Reading a minibinder's interface with a four-helix bundle

The starting design is a helical minibinder of 68 residues, set against a four-helix bundle protein from Bacteroidota.

Target sequence (possibly one domain of the protein): MNNEQMSNNIILDKTYSFAVLMVRRSQKLVSEKKEYVLSKQILRSGTSIGANTEEAVGGISKKDFIAKLSIAYKEARETKYWLRILKDTGYISENEFQKYYTQSLILQEAIYKRECQTTKHI

Starting design: DDDDLDEAFMPYLKAAQNWMDKLDAMDDAEDAGGLSAEERKALAKEVEESRKEYEKARREFHEKMKKQ

Structure prediction before any mutation:
């Protein structure tokens, strides 16, 4: 497995794990807090990171790869926004915020790294 | 180059995972109950130390990214 495949496998694995976490968190917001609006927002943006990363890796050109990763990057940034709101409104604890926010930031930076690496070879 | 970025990213990812594991361990211990003051202090110290290692690794990765 070359370095490109290893890097893609890392972001695919991490974005999928994060998507599962966002599904679980959204389920708890609904069931325990009866929160139905922000829960939908973070569910959509949080799972879209991995969905767009999957499309990027499955694409047929470097430009398609970069375009899809740019969308995934924006979804990670949006997820961080929803997490800040959830923390500041008391729906999640500071520790929960740190866990989710850090993971979203890691994904955002991993995606940006892959975009930069790919752009240099176009 | 690409290898330099990948090499800088791996310690950053590992440090992030370690910090998150310490946060989970503290949450799990608090949920289970019966945590002594000494045990709580030890867990809090591990969380803070791992957070500092995460921030250091992130700075090093970010500096490598800026040189690209």
């Amino acid at each position: 497995m070359n370095n490109e495949q290893m890097s893609n496998n890392i972001i695919l694995d991490k974005t999928y794990s994060f998507a599962v976490l966002m599904v679980r968190r959204s389920q708890k917001l609904v069931s325990e807090k009866k929160e139905y609006v922000l829960s939908k927002q973070i569910l959509r943006s949080g799972t879209s990171i991995g969905a767009n990363t999957e499309e990027a890796v499955g694409g047929i050109s470097k430009k398609d790869f970069i375009a899809k990763l740019s969308i995934a990057y924006k979804e990670a940034r949006e997820t961080k926004y929803w997490l800040r709101i959830l923390k500041d409104t008391g729906y999640i604890s500071e520790n929960e915020f740190q866990k989710y926010y850090t993971q979203s930031l890691i994904l955002q930076e991993a995606i940006y790294k892959r975009e930069c690496q790919t752009t240099k070879h176009i | 180059d690409d290898d330099d970025l990948d090499e800088a990213f791996m310690p950053y990812l590992k440090a992030a995972q370690n910090w998150m594991d310490k946060l989970d361990a503290m949450d799990d211990a608090e949920d289970a109950g019966g945590l002594s003051a000494e045990e709580r202090k030890a867990l809090a110290k591990e969380v803070e130390e791992s957070r500092k290692e995460y921030e250091k690794a992130r700075r090093e990765f970010h500096e490598k990214m800026k040189k690209q």

The binder's first helix lies along the target from His121 to Asn95, with its second helix supporting it over target Thr102 to Cys116. Every structure and binding effect here is computed, not measured. Each step alters the baseline, the best design so far, and is compared with it. Changes are always to the binder.

1. Q: What do Leu5→Arg and Phe9→Gln do in the first helix? A: The modelled interaction gets much weaker. Leu5 rests against target Lys113 and Gln117, and Phe9 against target Ala110 and Lys113. The variant cannot be placed reliably, perhaps because polar groups replace this nonpolar cover.

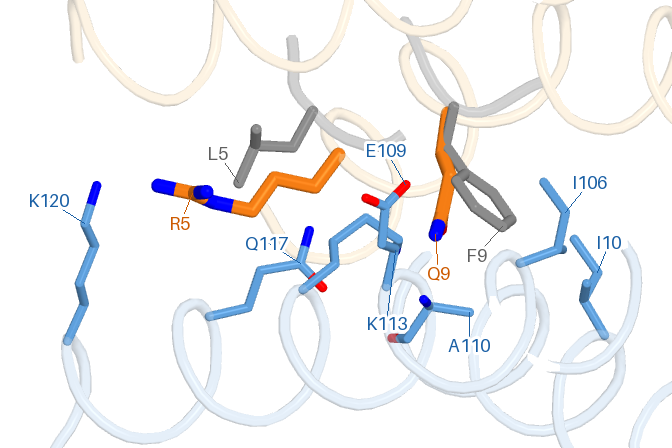
Leu5→Arg and Phe9→Gln, overlaid on the earlier pose near target Ala110, Lys113 and Gln117, with old side chains gray, new ones orange and target residues blue. The close-ups each come from a single predicted structure, whose polar contacts are dashed; only those that persist from model to model count as bonds in the text.

2. Q: How do Ala16→Ile and Met20→Gln fare? A: The design is predicted to bind far worse, and its position is uncertain. Ala16 sits against target Ile106, and Met20 against target Lys99 and Thr102. Crowding by isoleucine or the loss of methionine's nonpolar surface could be responsible.

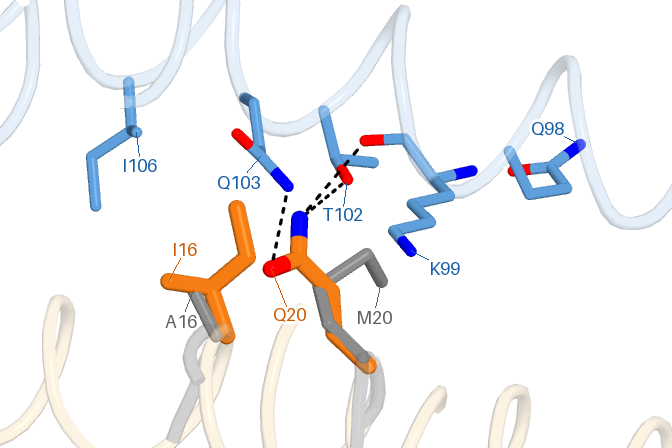
Ala16→Ile and Met20→Gln beside target Lys99, Thr102 and Ile106.

3. Q: What about Asp24→Phe alone? A: It is expected to hurt. A salt bridge to target Lys99 becomes simple packing, which suggests that this lysine prefers a polar partner here to a ring.

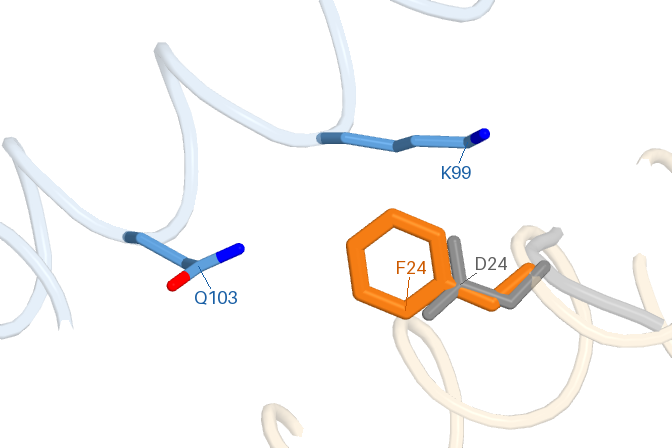
Asp24→Phe near target Lys99 and Gln103.

4. Q: What follows from Met20→Arg with Leu23→Phe? A: Together they are predicted to diminish binding sharply. Both original residues touch target Lys99, and Met20 also meets target Thr102. Arg20 instead lies against target Gln103, and Phe23 against target Asn95 and Gln98. Abandoning Lys99 may be the cost.

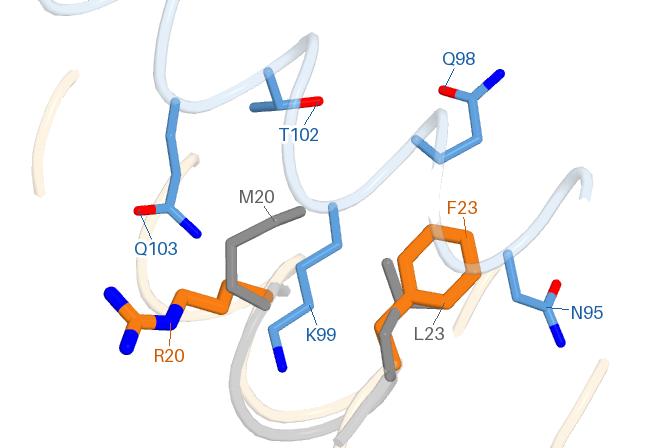
Met20→Arg and Leu23→Phe among target Asn95, Gln98, Lys99 and Gln103.

5. Q: What if a hydroxyl changes rings, through Tyr12→Phe and Phe61→Tyr? A: Predicted binding is far worse, with no dependable placement. Tyr12 covers target Ile106 and Glu109 and hydrogen-bonds to the latter, while Phe61, in the second helix, leans on target Lys113. This step cannot separate losing one hydroxyl from adding the other.

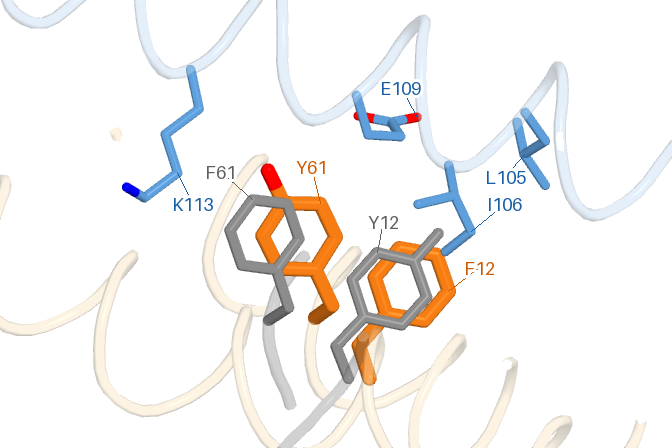
Tyr12→Phe and Phe61→Tyr near target Ile106, Glu109 and Lys113.

6. Q: How does the design take Leu13→Arg and Arg58→Tyr? A: The modelled interaction weakens greatly and the pose becomes unreliable. Leu13 touches target Lys14, which an arginine might repel. Arg58 lies on target Leu105 and forms a salt bridge with target Glu109, which tyrosine cannot do.

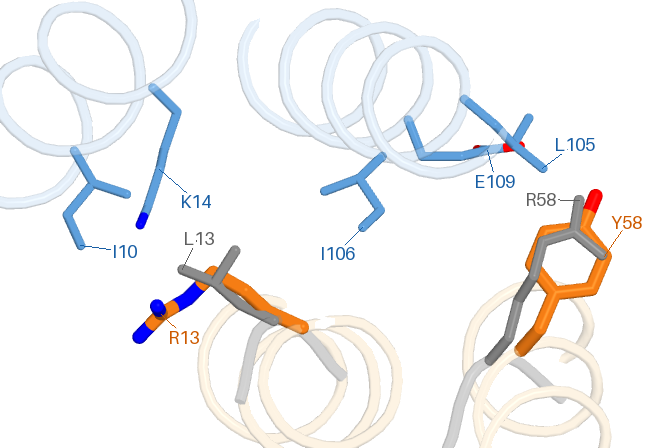
Leu13→Arg and Arg58→Tyr near target Lys14, Leu105 and Glu109.

7. Q: What comes of Leu5→Ala and Phe9→Ile? A: They are expected to hurt badly, and no clear binding position emerges. Both replacements are nonpolar but smaller, so the surface around target Ala110 and Lys113 may need the right shape as well as hydrophobicity.

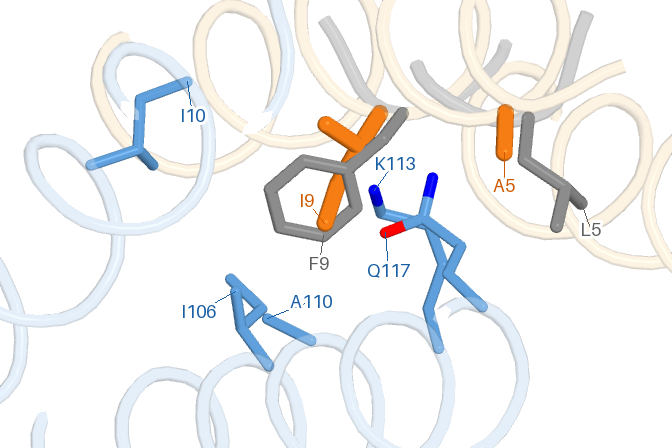
Leu5→Ala and Phe9→Ile beside target Ala110, Lys113 and Gln117.

8. Q: Does Val47→Ile in the second helix matter? A: Predicted binding is about the same. Neither side chain keeps contact with the target, and the baseline is still the starting design.

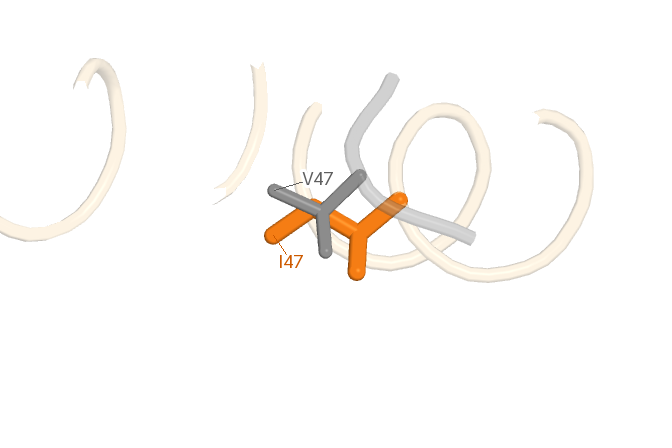
Val47→Ile, with no target residue close enough to draw.

9. Q: What happens when Tyr12→Phe accompanies Gln68→Tyr at the binder's tail? A: The modelled interaction holds roughly steady, so neither is kept. Phe12 still covers target Ile106 and Glu109, without the hydrogen bond. Tyr68 trades a hydrogen bond to target Lys120 for packing along Cys116, Gln117 and Lys120. This casts suspicion on Phe61→Tyr in step 5.

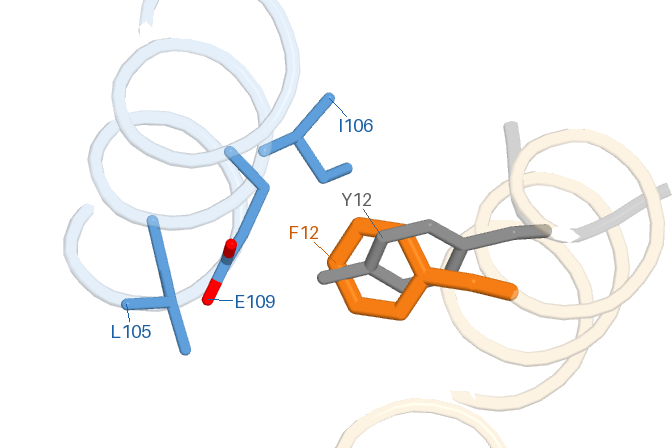
Tyr12→Phe beside target Leu105, Ile106 and Glu109.

10. Q: And Phe9→Leu with Tyr12→Asn? A: The variant is predicted to bind much worse and has no trustworthy pose. Both rings over the target's Ile106 to Lys113 stretch are gone, and smaller side chains probably cover it poorly.

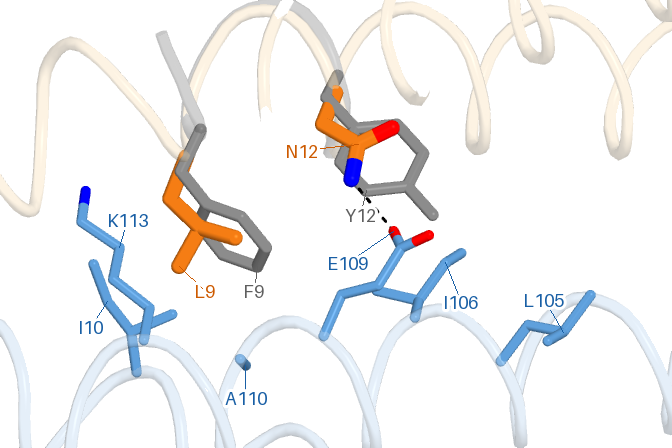
Phe9→Leu and Tyr12→Asn near target Ile106, Glu109, Ala110 and Lys113.

11. Q: What is the effect of Asp1→Ser and Leu13→Glu? A: The modelled interaction gets stronger, and both enter the baseline. Glu13 keeps leucine's contact with target Lys14 and adds a salt bridge, while Ser1 grazes target Lys120. Binder Phe9 also gains target Glu109, and binder Met20 gains target Gln103. The charge pair is a plausible cause, though it is not tested alone.

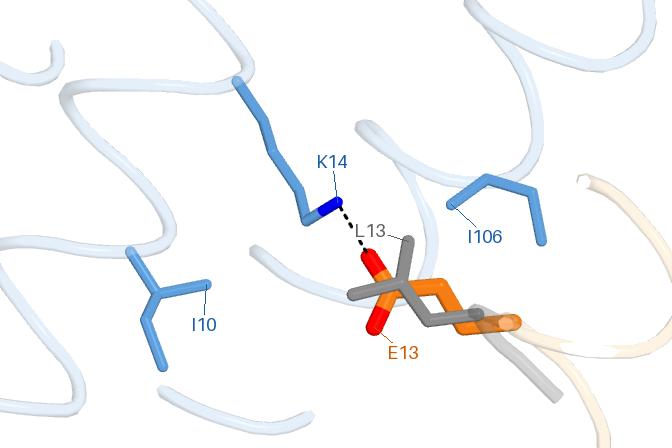
Leu13→Glu near target Ile10, Lys14 and Ile106.

12. Q: How does Asp24→Thr do by itself? A: It is predicted to boost binding and is carried forward. A hydrogen bond replaces the salt bridge to target Lys99, and binder Leu23 gains contact with target Asn95. Together with step 3, this suggests that a small polar side chain suits position 24, with no charge required.

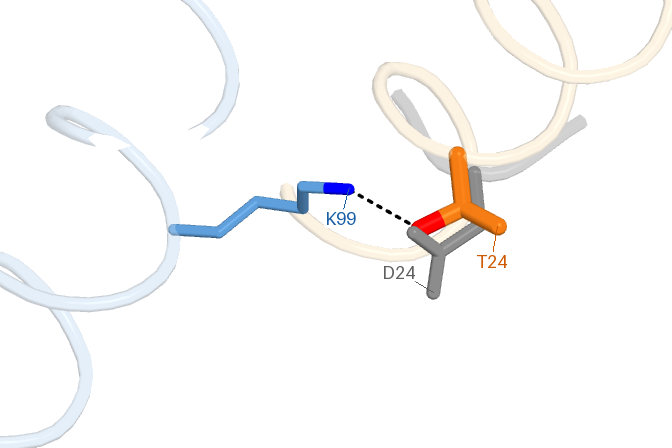
Asp24→Thr beside target Lys99.

13. Q: Where do Trp19→His and Phe61→Glu lead? A: Predicted binding falls steeply, leaving the pose in doubt. Trp19 lies on target Gln98 and Thr102, and histidine is smaller. Glu61 could in principle pair with target Lys113, but it lacks the ring that covers the lysine's carbon chain.

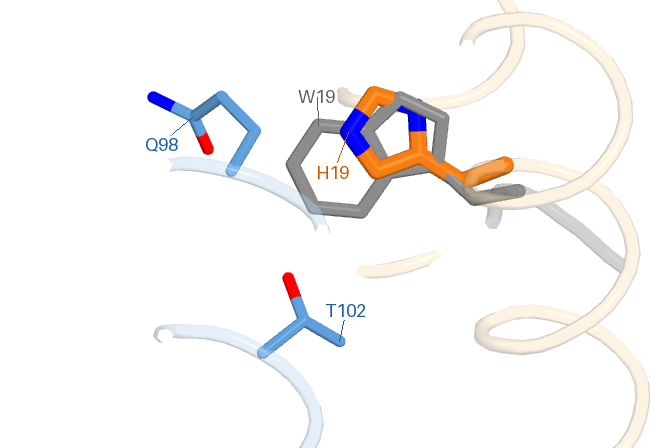
Trp19→His near target Gln98 and Thr102.

14. Q: What do Tyr54→Met and His62→Leu do in the second helix? A: The design is predicted to bind better and becomes the baseline. Met54 only brushes target Thr102, where tyrosine rested, and Leu62 gives up histidine's hydrogen bond and most of its contact with target Glu109. Packing against target Asn95 passes from binder Leu23 to Asp27. These contacts do not explain the gain.

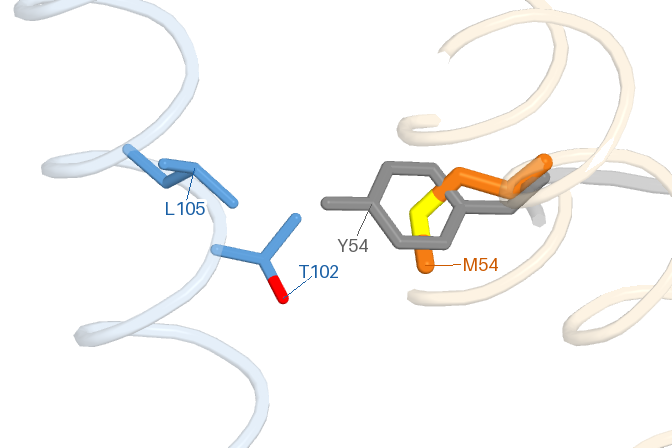
Tyr54→Met beside target Thr102 and Leu105.

15. Q: How about Tyr12→Phe with Met26→His? A: Little changes in predicted binding, and neither is adopted. Phe12 loses the hydrogen bond to target Glu109 but keeps its packing and adds target Leu105. His26 just reaches target Asn95. Again the hydroxyl at position 12 looks dispensable.

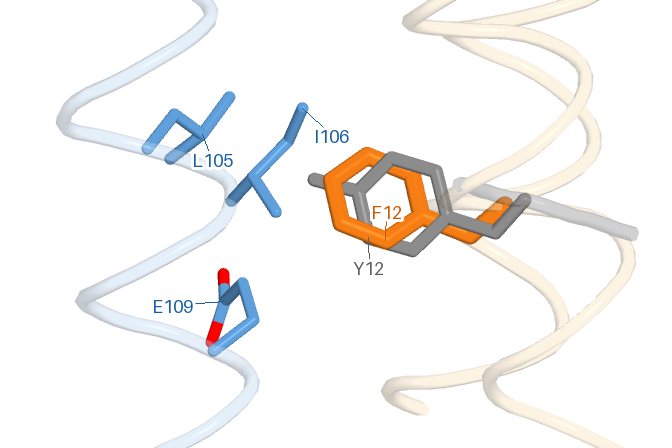
Tyr12→Phe near target Leu105, Ile106 and Glu109.

16. Q: What results from Leu5→Val and Trp19→His? A: The modelled interaction is about as strong, and the baseline stays. Val5 still meets target Lys113. His19 scarcely touches target Gln98 and Thr102, but binder Leu23 picks up target Asn95 and Gln98, perhaps compensating. Phe61→Glu now seems the likelier problem in step 13.

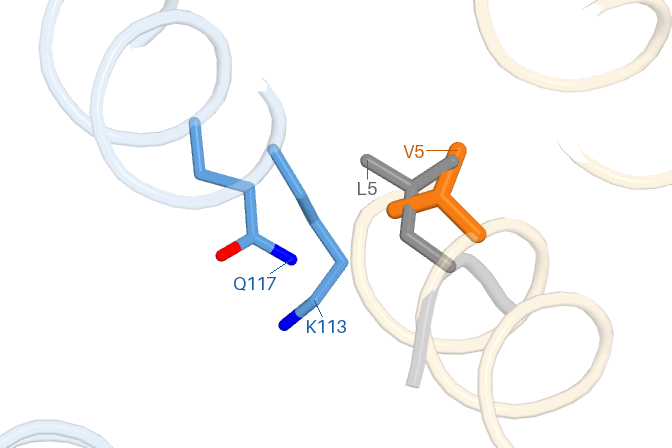
Leu5→Val near target Lys113 and Gln117.

17. Q: What does Arg58→Met do alone? A: It is predicted to diminish binding. The salt bridge to target Glu109 disappears, contact with target Leu105 fades, and binder Tyr12 loses its hydrogen bond to Glu109. Arginine's long chain and positive tip appear well matched to this spot.

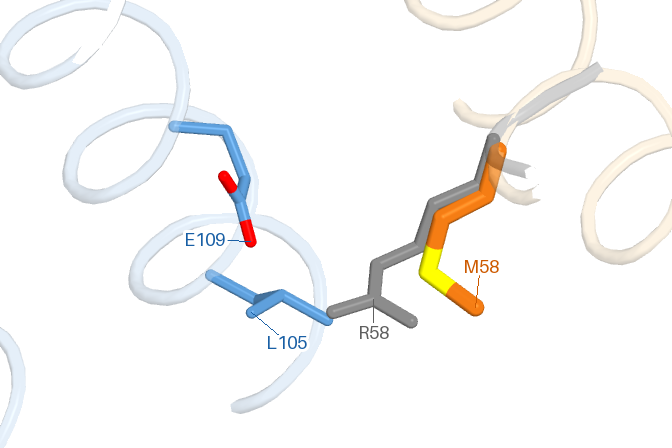
Arg58→Met beside target Leu105 and Glu109.

18. Q: How do Trp19→His and Glu49→Asp combine? A: They are expected to make little difference and are left out. Position 49 has no lasting target contact either way. His19 again loosens from target Gln98 and Thr102, while binder Leu23 and Met54 gain packing there. Binder Thr24 loses its hydrogen bond to target Lys99, so gains and losses may cancel.

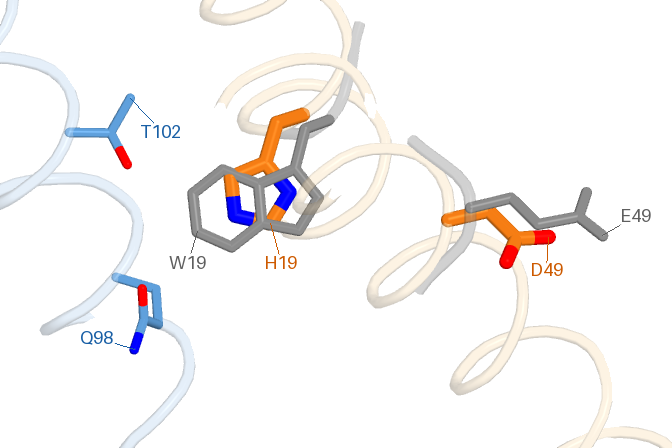
Trp19→His and Glu49→Asp, with target Gln98 and Thr102.

19. Q: What about Met26→His with Ser50→Ala? A: Predicted binding stays roughly level, and the baseline stands. His26 only skims target Asn95, and neither serine nor alanine at position 50 holds a target contact.

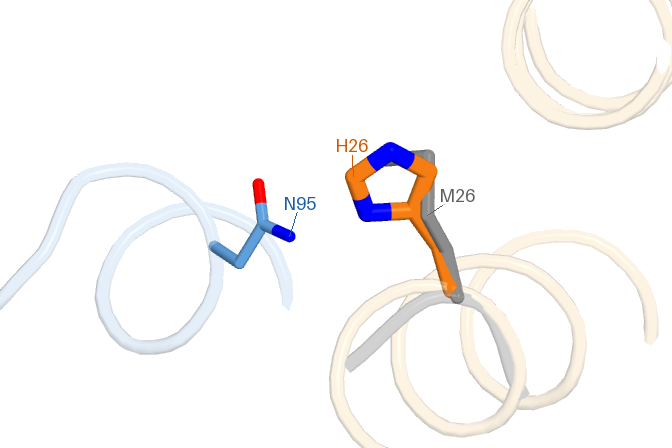
Met26→His near target Asn95.

The best design overall comes from step 14 and carries Asp1→Ser, Leu13→Glu, Asp24→Thr, Tyr54→Met and His62→Leu. It is predicted to bind far better than the start, with a confidently modelled interface.

Final design: SDDDLDEAFMPYEKAAQNWMDKLTAMDDAEDAGGLSAEERKALAKEVEESRKEMEKARREFLEKMKKQ

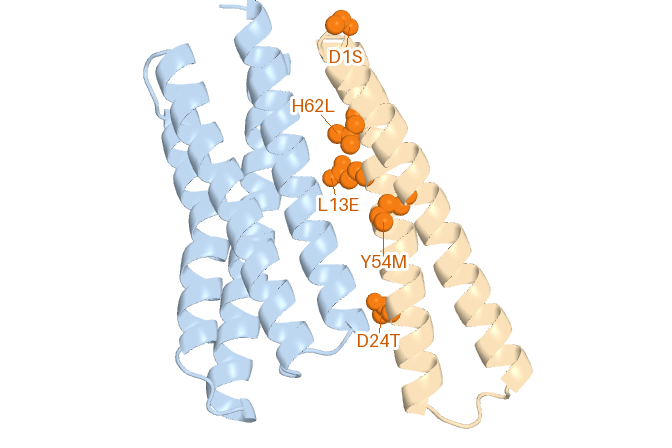
The final complex, with the target pale blue, the binder pale orange and side chains that differ from the start as orange spheres.

The predictions favor nonpolar cover over the target's Ile106 to Lys113 stretch, supplied by binder Phe9, an aromatic ring at 12, a small Ala16 and Phe61. Binder Met20 and Leu23 extend that cover to target Lys99. Most of this evidence comes from paired changes, so individual contributions remain uncertain.

Around that core, they favor matched polar partners: binder Arg58 for target Glu109, a small polar Thr24 for target Lys99 and, less certainly, Glu13 for target Lys14. Binder Asp6 and Asp27 also form salt bridges with target Lys113 and Lys99, but are never varied. Valine at 5, phenylalanine at 12 and histidine at 19 appear tolerable.

The predictions argue against phenylalanine at 24 and removing the arginine at 58. More tentatively, they discourage losing the ring at 9, replacing Met20 or Phe61 with something more polar, enlarging Ala16 and placing a positive charge opposite target Lys14.